Designing a minibinder against a KOW domain protein

The target is a KOW domain-containing protein from Halteria grandinella.

Target sequence: MLKSEKTALYGARQAKRSRSRSPKKEQKDLKKLKWVLPNIIIRCISKKVADGKLYNRKLRITDVPSAYQFLAIPIEGENVVYDCLREKDVETVIPKDGGEVAVLKGEYKGEVGKVIGRDKKKEKVTVQVGMMDIIEVSLDDCCSVYK

Starting minibinder: QSLAEIVEEMLQRNQELLAAESADEPDFSAREAWREPPGEGEQSPNFYMIVFLTPLYKEIKRLEQQ

Modelled complex:
């Protein structure tokens, strides 16, 4: 939990993680992912990960290969896939009205809808899911979808 | 053109107008919402049209399946 420093480096460098003392097939230091989904846009809020190179930058999640790891690539800049991010290192991004979001929690979890309104005062987003449902979710419970 | 198709087109048009109205607005995140003052809470006319038309569309589609 503290530091997968060998795995917190840029993606390519993680292929050579030290095996000097592998845990006994137990992955208890890994936190199970709660909300990330492929193809959403996140923002890195960690000043430490990747030597601070990702701080305040947007990334697209390209793949979620397991219940414990996700891969992301910066929206702008280098064409490098990072595997060093944890859910606590990132936050959701909310698009402007008309943009698409994935719902991350609740009855509509995993569905994609369109933002039709935002209430910054109440920290809520109104989302139309399909053509038949309108829901209201917190800012933390929806996330922009990459086009 | 069926009634369902008409209402669907109205929904799509209002969604397009809403997106165009917001084209210059930045994205934001939960952390940015906490650092900056909350918005006004007023909604565009297109929001209210979508809120009105969506349950109408749902009822039309329900009736078409009877």
């Amino acid at each position: 939990m503290l530091k997968s420093e060998k795995t917190a480096l840029y993606g390519a460098r993680q292929a050579k993680r030290s095996r000097s003392r592998s845990p006994k097939k137990e992955q208890k230091d890994l936190k199970k992912l709660k909300w990330v989904l492929p193809n959403i846009i996140i923002r890195c809020i960690s000043k430490k990960v990747a030597d601070g190179k990702l701080y305040n930058r947007k990334l697209r999640i390209t793949d979620v290969p397991s219940a414990y790891q996700f891969l992301a690539i910066p929206i702008e800049g280098e064409n490098v896939v990072y595997d060093c991010l944890r859910e606590k290192d990132v936050e959701t991004v909310i698009p402007k009205d008309g943009g698409e979001v994935a719902v991350l929690k609740g009855e509509y979890k995993g569905e994609v809808g369109k933002v039709i309104g935002r209430d910054k005062k109440k920290e809520k987003v109104t989302v139309q899911v399909g053509m038949m449902d309108i829901i209201e979710v917190s800012l933390d419970d929806c996330c922009s979808v990459y086009k | 053109q069926s009634l369902a198709e008409i209402v669907e087109e109205m929904l799509q048009r209002n969604q397009e107008l809403l997106a165009a109205e917001s084209a210059d607005e930045p994205d934001f995140s939960a952390r940015e919402a906490w650092r900056e003052p909350p918005g006004e809470g007023e909604q565009s006319p297109n929001f209210y049209m979508i809120v009105f038309l969506t349950p109408l569309y749902k009822e039309i589609k329900r009736l078409e399946q009877q």

All structures and binding outcomes here come from computation, not measurement.

The first variant is L18F, in the binder's first helix, where leucine rests against the target's D97 and I116. Computed binding goes down. The variant cannot be placed on the target with confidence, so it is only a guess that the ring is too bulky.

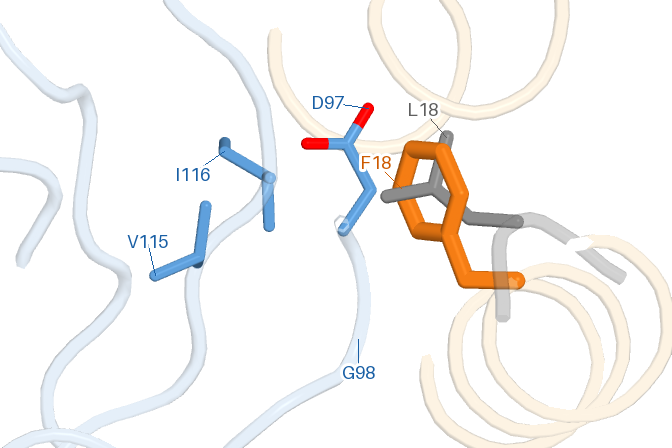
L18F near target D97 and I116, with the old side chain gray, the new one orange and target residues blue. In every panel, a dashed line is a polar contact in that particular model; a bond that most other predictions lack is treated as absent in the text.

E8W/Q15S changes the same helix, where E8 grazes target M131 and Q15 hydrogen-bonds to target Q128. Computed binding falls. Tryptophan lies against M131, but the binder's Y57 loses that contact, and serine only brushes target K114. Serine may be too short, or tryptophan may displace a useful neighbor.

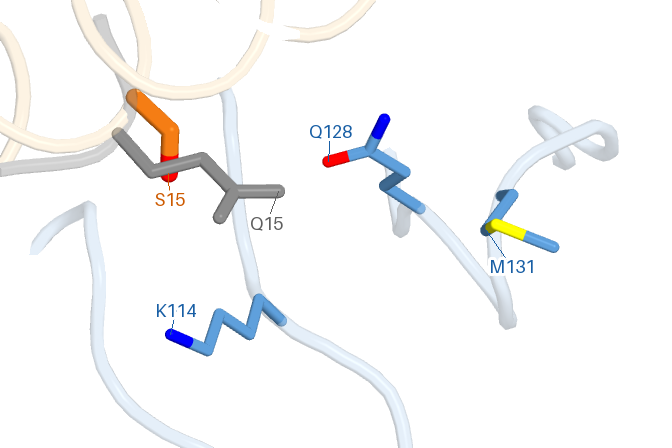
Q15S with target K114, Q128 and M131.

E8N/Q12E/A19G alters lightly engaged residues: E8 and Q12 skim target M131, and A19 skims target D97 and G98. Computed binding drops, and no reliable pose emerges. Glycine could weaken the helix, but the changes cannot be judged separately.

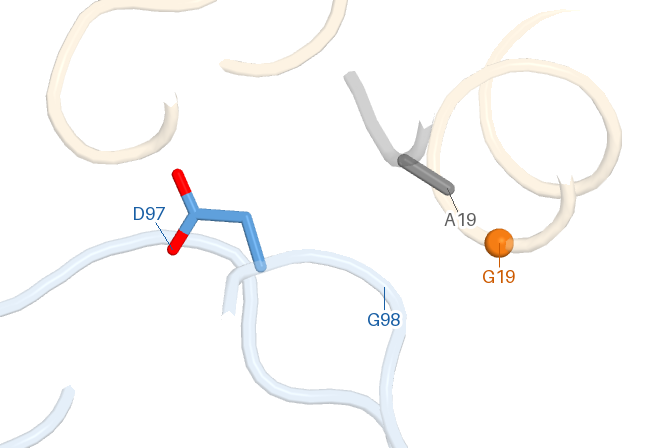
A19G beside target D97 and G98.

P37S replaces a proline with no lasting target contact, in the loop after the second helix. Computed binding goes up, making this the best design so far. Serine lightly touches target R118 and K120, and the binder's A23 gains a backbone hydrogen bond to target K96. Removing proline frees a backbone NH and may let the loop settle closer.

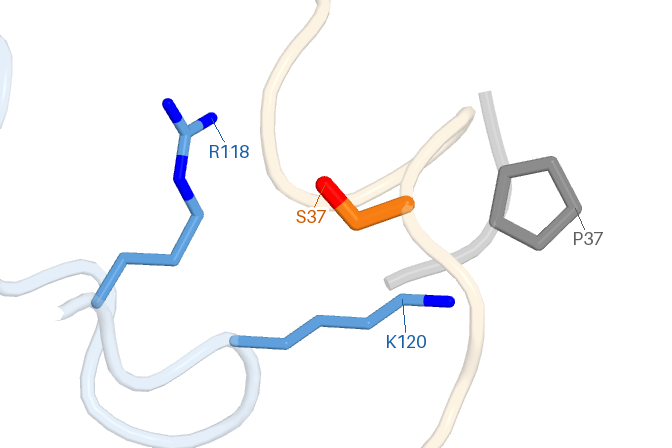
P37S near target R118 and K120, with the old binder laid onto the new pose.

A30N sits just before the second helix, where alanine touches target L139 and shares a backbone hydrogen bond with target T92. Computed binding rises, and the change is kept. Asparagine lies against target R43 instead, while the binder's R35 gains a salt bridge to target E123. This suggests the segment has found a better seat.

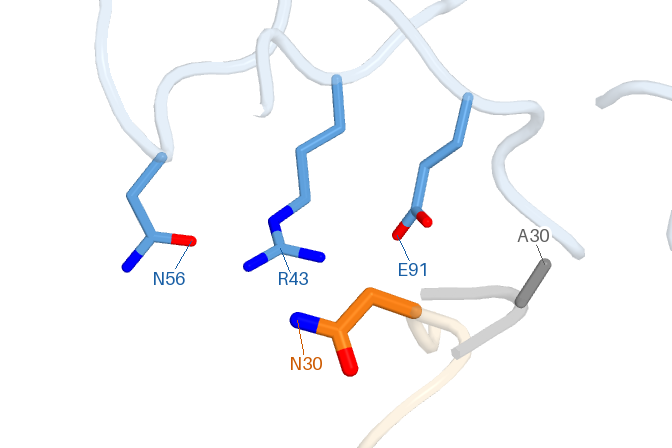
A30N with target R43, N56 and E91, the old binder laid onto the new pose.

Q15L/F28Y/E40G combines a helix change with two loop changes. Q15 hydrogen-bonds to target Q128, F28 skims the target's K58, V93, I94 and P95, and E40 has no steady partner. Computed binding goes up, and all three carry forward. Leucine leans on target K114, tyrosine grazes target I94 and R118, and glycine grazes target K120, which also gains a hydrogen bond to the backbone of binder R35. No single change can take the credit, but the bond from Q15 appears dispensable.

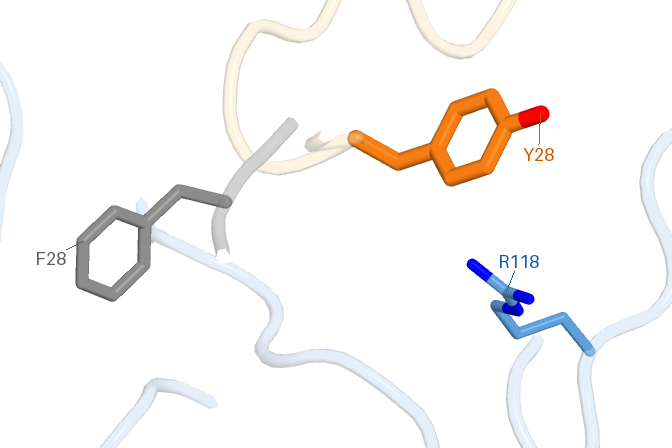
F28Y beside target R118, with the old binder laid onto the new pose.

A20E changes a first-helix residue with no stable target contact. Computed binding holds level, so alanine stays. Glutamate finds no partner either, probably because this position faces solvent.

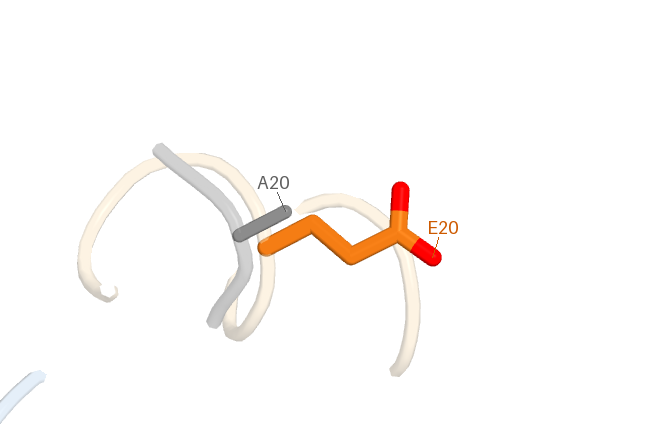
A20E, with no target residue close enough to draw.

L11I swaps the leucine lying against target M131 for its isomer. There is no real change in computed binding, and leucine remains. Isoleucine presumably offers M131 a similar greasy surface, although binder E25 loses a salt bridge to target R118.

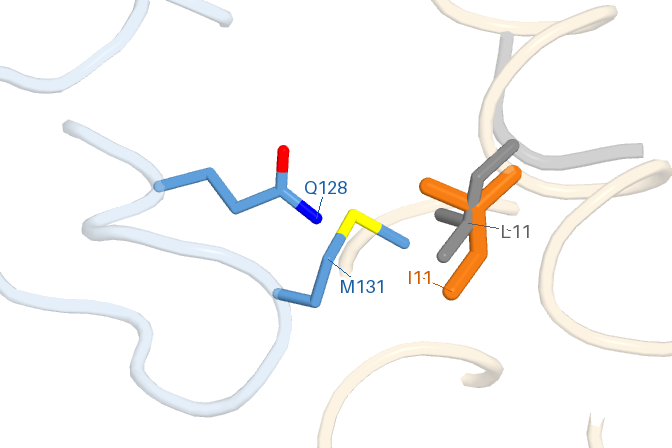
L11I with target Q128 and M131.

L11Y/S37H changes that same leucine and the loop serine, whose backbone now hydrogen-bonds to target K120. Computed binding goes down sharply. Tyrosine covers target Q128 and M131, but histidine only brushes K120. The binder also loses R35's backbone bond to K120 and K58's salt bridge to target D133. Either larger side chain could be disturbing the fit.

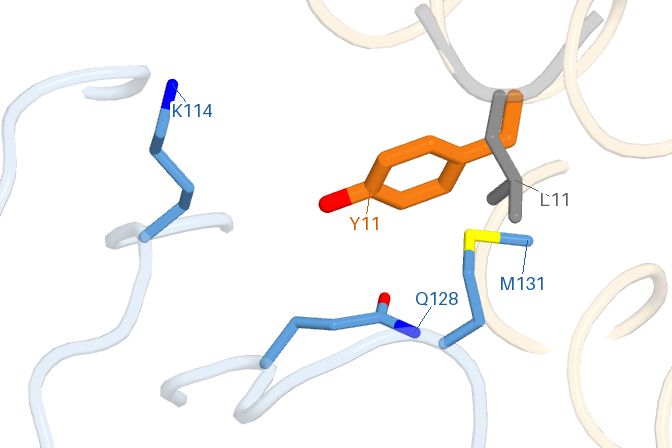
L11Y among target K114, Q128 and M131.

In Y28R/Y57I/K58R, the original Y28 lightly touches target I94 and R118. On the third helix, Y57 covers target M131 and M132, while binder K58 lies along M132 and pairs with target D133. The result is a steep fall in computed binding. R28 puts positive charge near R118, isoleucine hardly reaches the methionines, and R58 trades the salt bridge for a hydrogen bond to M132's backbone. Repulsion and lost packing may both contribute.

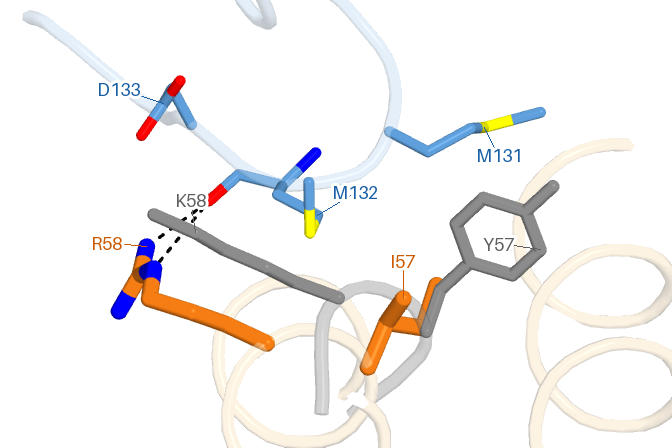
K58R and Y57I with target M131, M132 and D133.

G41D/I50L changes a loop glycine without steady contacts and a third-helix isoleucine that sits on target I116. Computed binding goes up, giving a new best design so far. Aspartate remains unpartnered and leucine keeps the I116 contact. Binder L15 shifts from target K114 to Q128 and M131, and binder S22 gains a backbone hydrogen bond to target K96. Leucine may seat the helices better, though aspartate could also help near this positively charged stretch of the target.

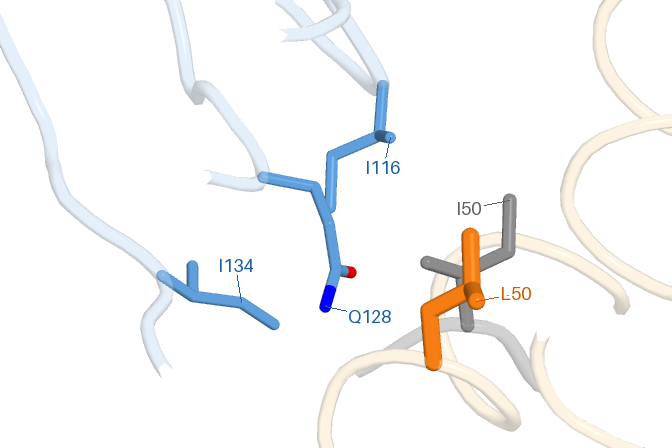
I50L with target I116, Q128 and I134.

L11V shortens the side chain against target M131. Computed binding stays about the same, and the change is dropped. Valine still reaches the methionine, so a modest aliphatic group seems sufficient.

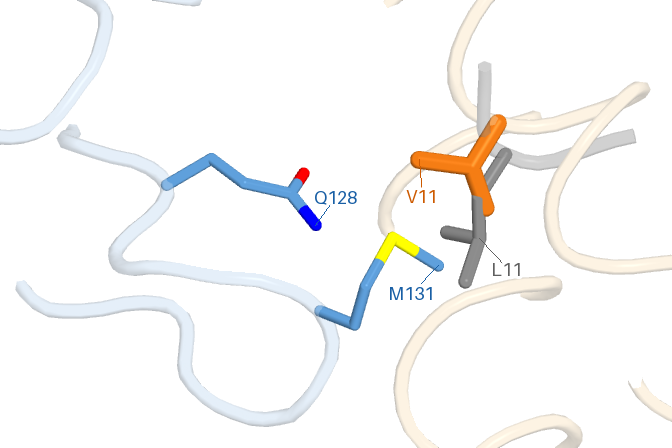
L11V beside target Q128 and M131.

Q43N shortens a binder loop glutamine that hydrogen-bonds to the backbone of target R118. Computed binding barely moves, so glutamine stays. Asparagine only skims target G117 and R118, suggesting that the bond adds little.

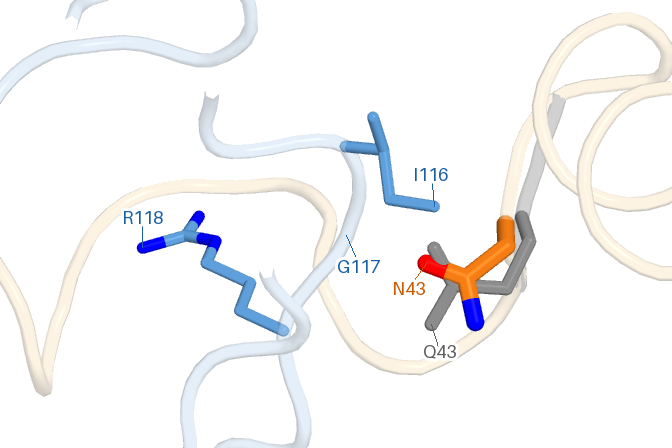
Q43N near target I116, G117 and R118.

S37G/D41G/Q43P reworks this loop. S37 hydrogen-bonds to target R118 and, through its backbone, to K120; D41 has no steady partner; and Q43 bonds to R118's backbone. Down goes computed binding. None of the replacements holds a contact, and binder W34 and S29 lose backbone bonds to target R118 and R43. Since Q43's bond looks expendable, losing the serine or altering the loop's shape is a likelier cause.

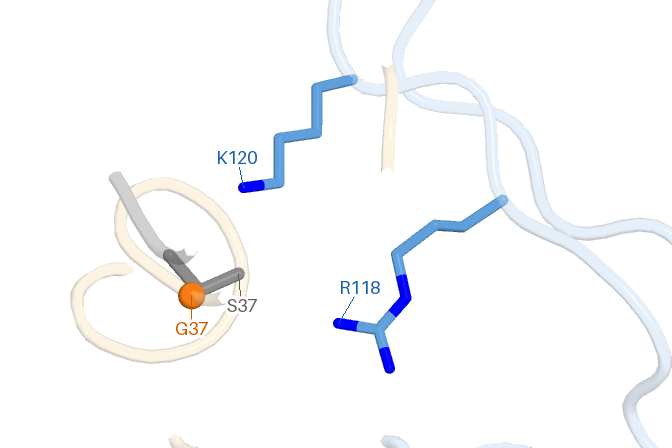
S37G beside target R118 and K120.

E8F/S22K changes both ends of the first helix. E8 grazes target M131, while S22 touches target D97 and bonds through its backbone to K96. Computed binding drops a long way. Phenylalanine lies against M131 and lysine keeps serine's contacts, so the local picture explains little. Farther off, binder W34 loses its backbone bond to target R118 and binder R35 stops packing against target E123, hinting at a wider shift.

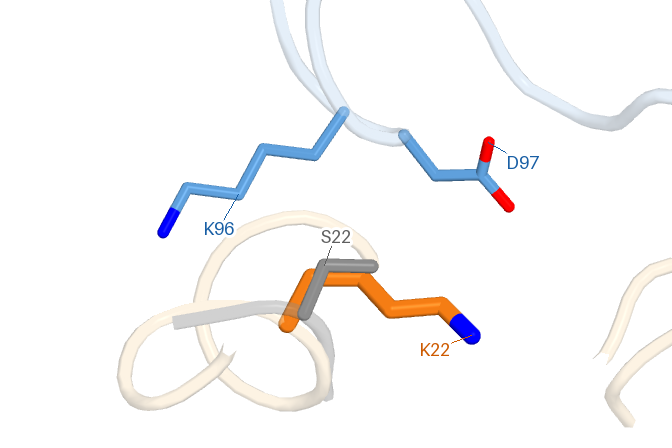
S22K with target K96 and D97.

S22G/E25L/Y57K changes S22 and E25, whose backbones both hydrogen-bond to target K96, along with Y57, which covers target M131 and M132. Computed binding falls heavily, and the pose is too uncertain to read. Losing the ring over the methionines is a plausible cause, as is loosening the end of the first helix.

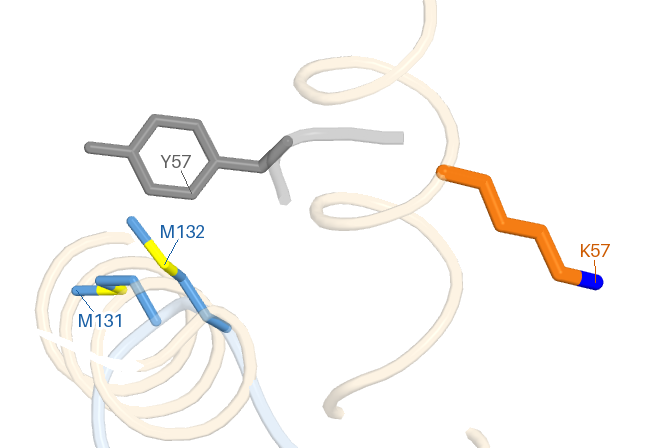
Y57K near target M131 and M132, with the variant laid onto the earlier design's pose.

Q43L puts a nonpolar side chain in place of the binder glutamine bonded to target R118's backbone. Computed binding is essentially unchanged, and glutamine is retained. Leucine rests on target G117 instead, again suggesting that this hydrogen bond is optional.

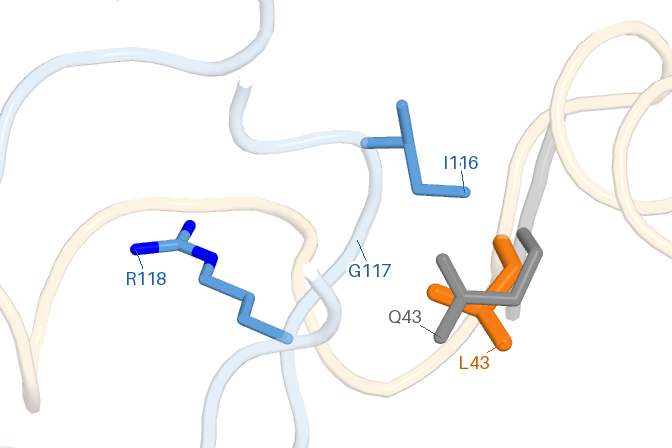
Q43L with target I116, G117 and R118.

The best design overall carries Q15L/F28Y/A30N/P37S/E40G/G41D/I50L. Its computed binding is far above that of the start, and its interface is predicted with confidence.

Final sequence: QSLAEIVEEMLQRNLELLAAESADEPDYSNREAWRESPGGDEQSPNFYMLVFLTPLYKEIKRLEQQ

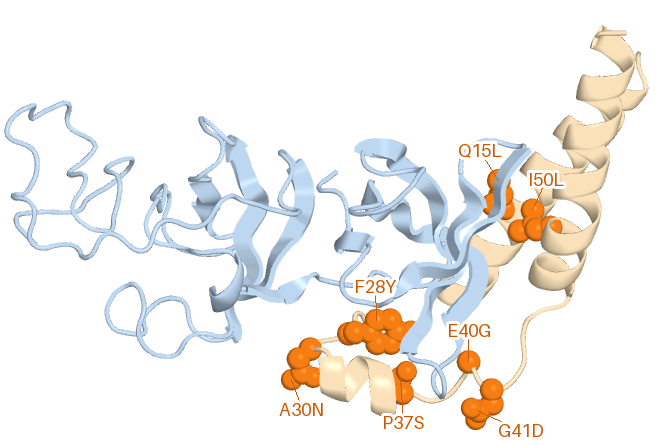
The final complex, with the target pale blue, the binder pale orange and side chains that differ from the start as orange spheres.

The predictions favor a binder that covers the target's exposed hydrophobic residues with moderately sized nonpolar side chains. Binder L11 and L15 meet M131, while L18, F47 and L50 gather around I116. Position 11 accepts leucine, isoleucine or valine. On the third helix, Y57 spans the target's methionines, T54 hydrogen-bonds to target Q128, and binder K58 pairs with target D133.

The predictions also favor backbone hydrogen bonds to the target's K96, R118 and K120, with small residues at binder positions 22 and 37. Binder Y28 hydrogen-bonds to R118 in the final model, and N30 rests on target R43. On the second helix, W34 lies among target I94, R118, K120, E123 and L139, while R31 and R35 pair with target D140 and E123. These last three binder residues, like F47 and T54, were never varied, so their importance is inferred from the structure. Binder positions 20 and 43 look tolerant.

The clearest change to avoid is phenylalanine at binder position 18. Other warnings come from combined changes and are less certain: aromatic rings at 8 or 11, glycine at 19, positive charge at 28, and replacing S22, S37, Y57 or K58 all accompany lower computed binding.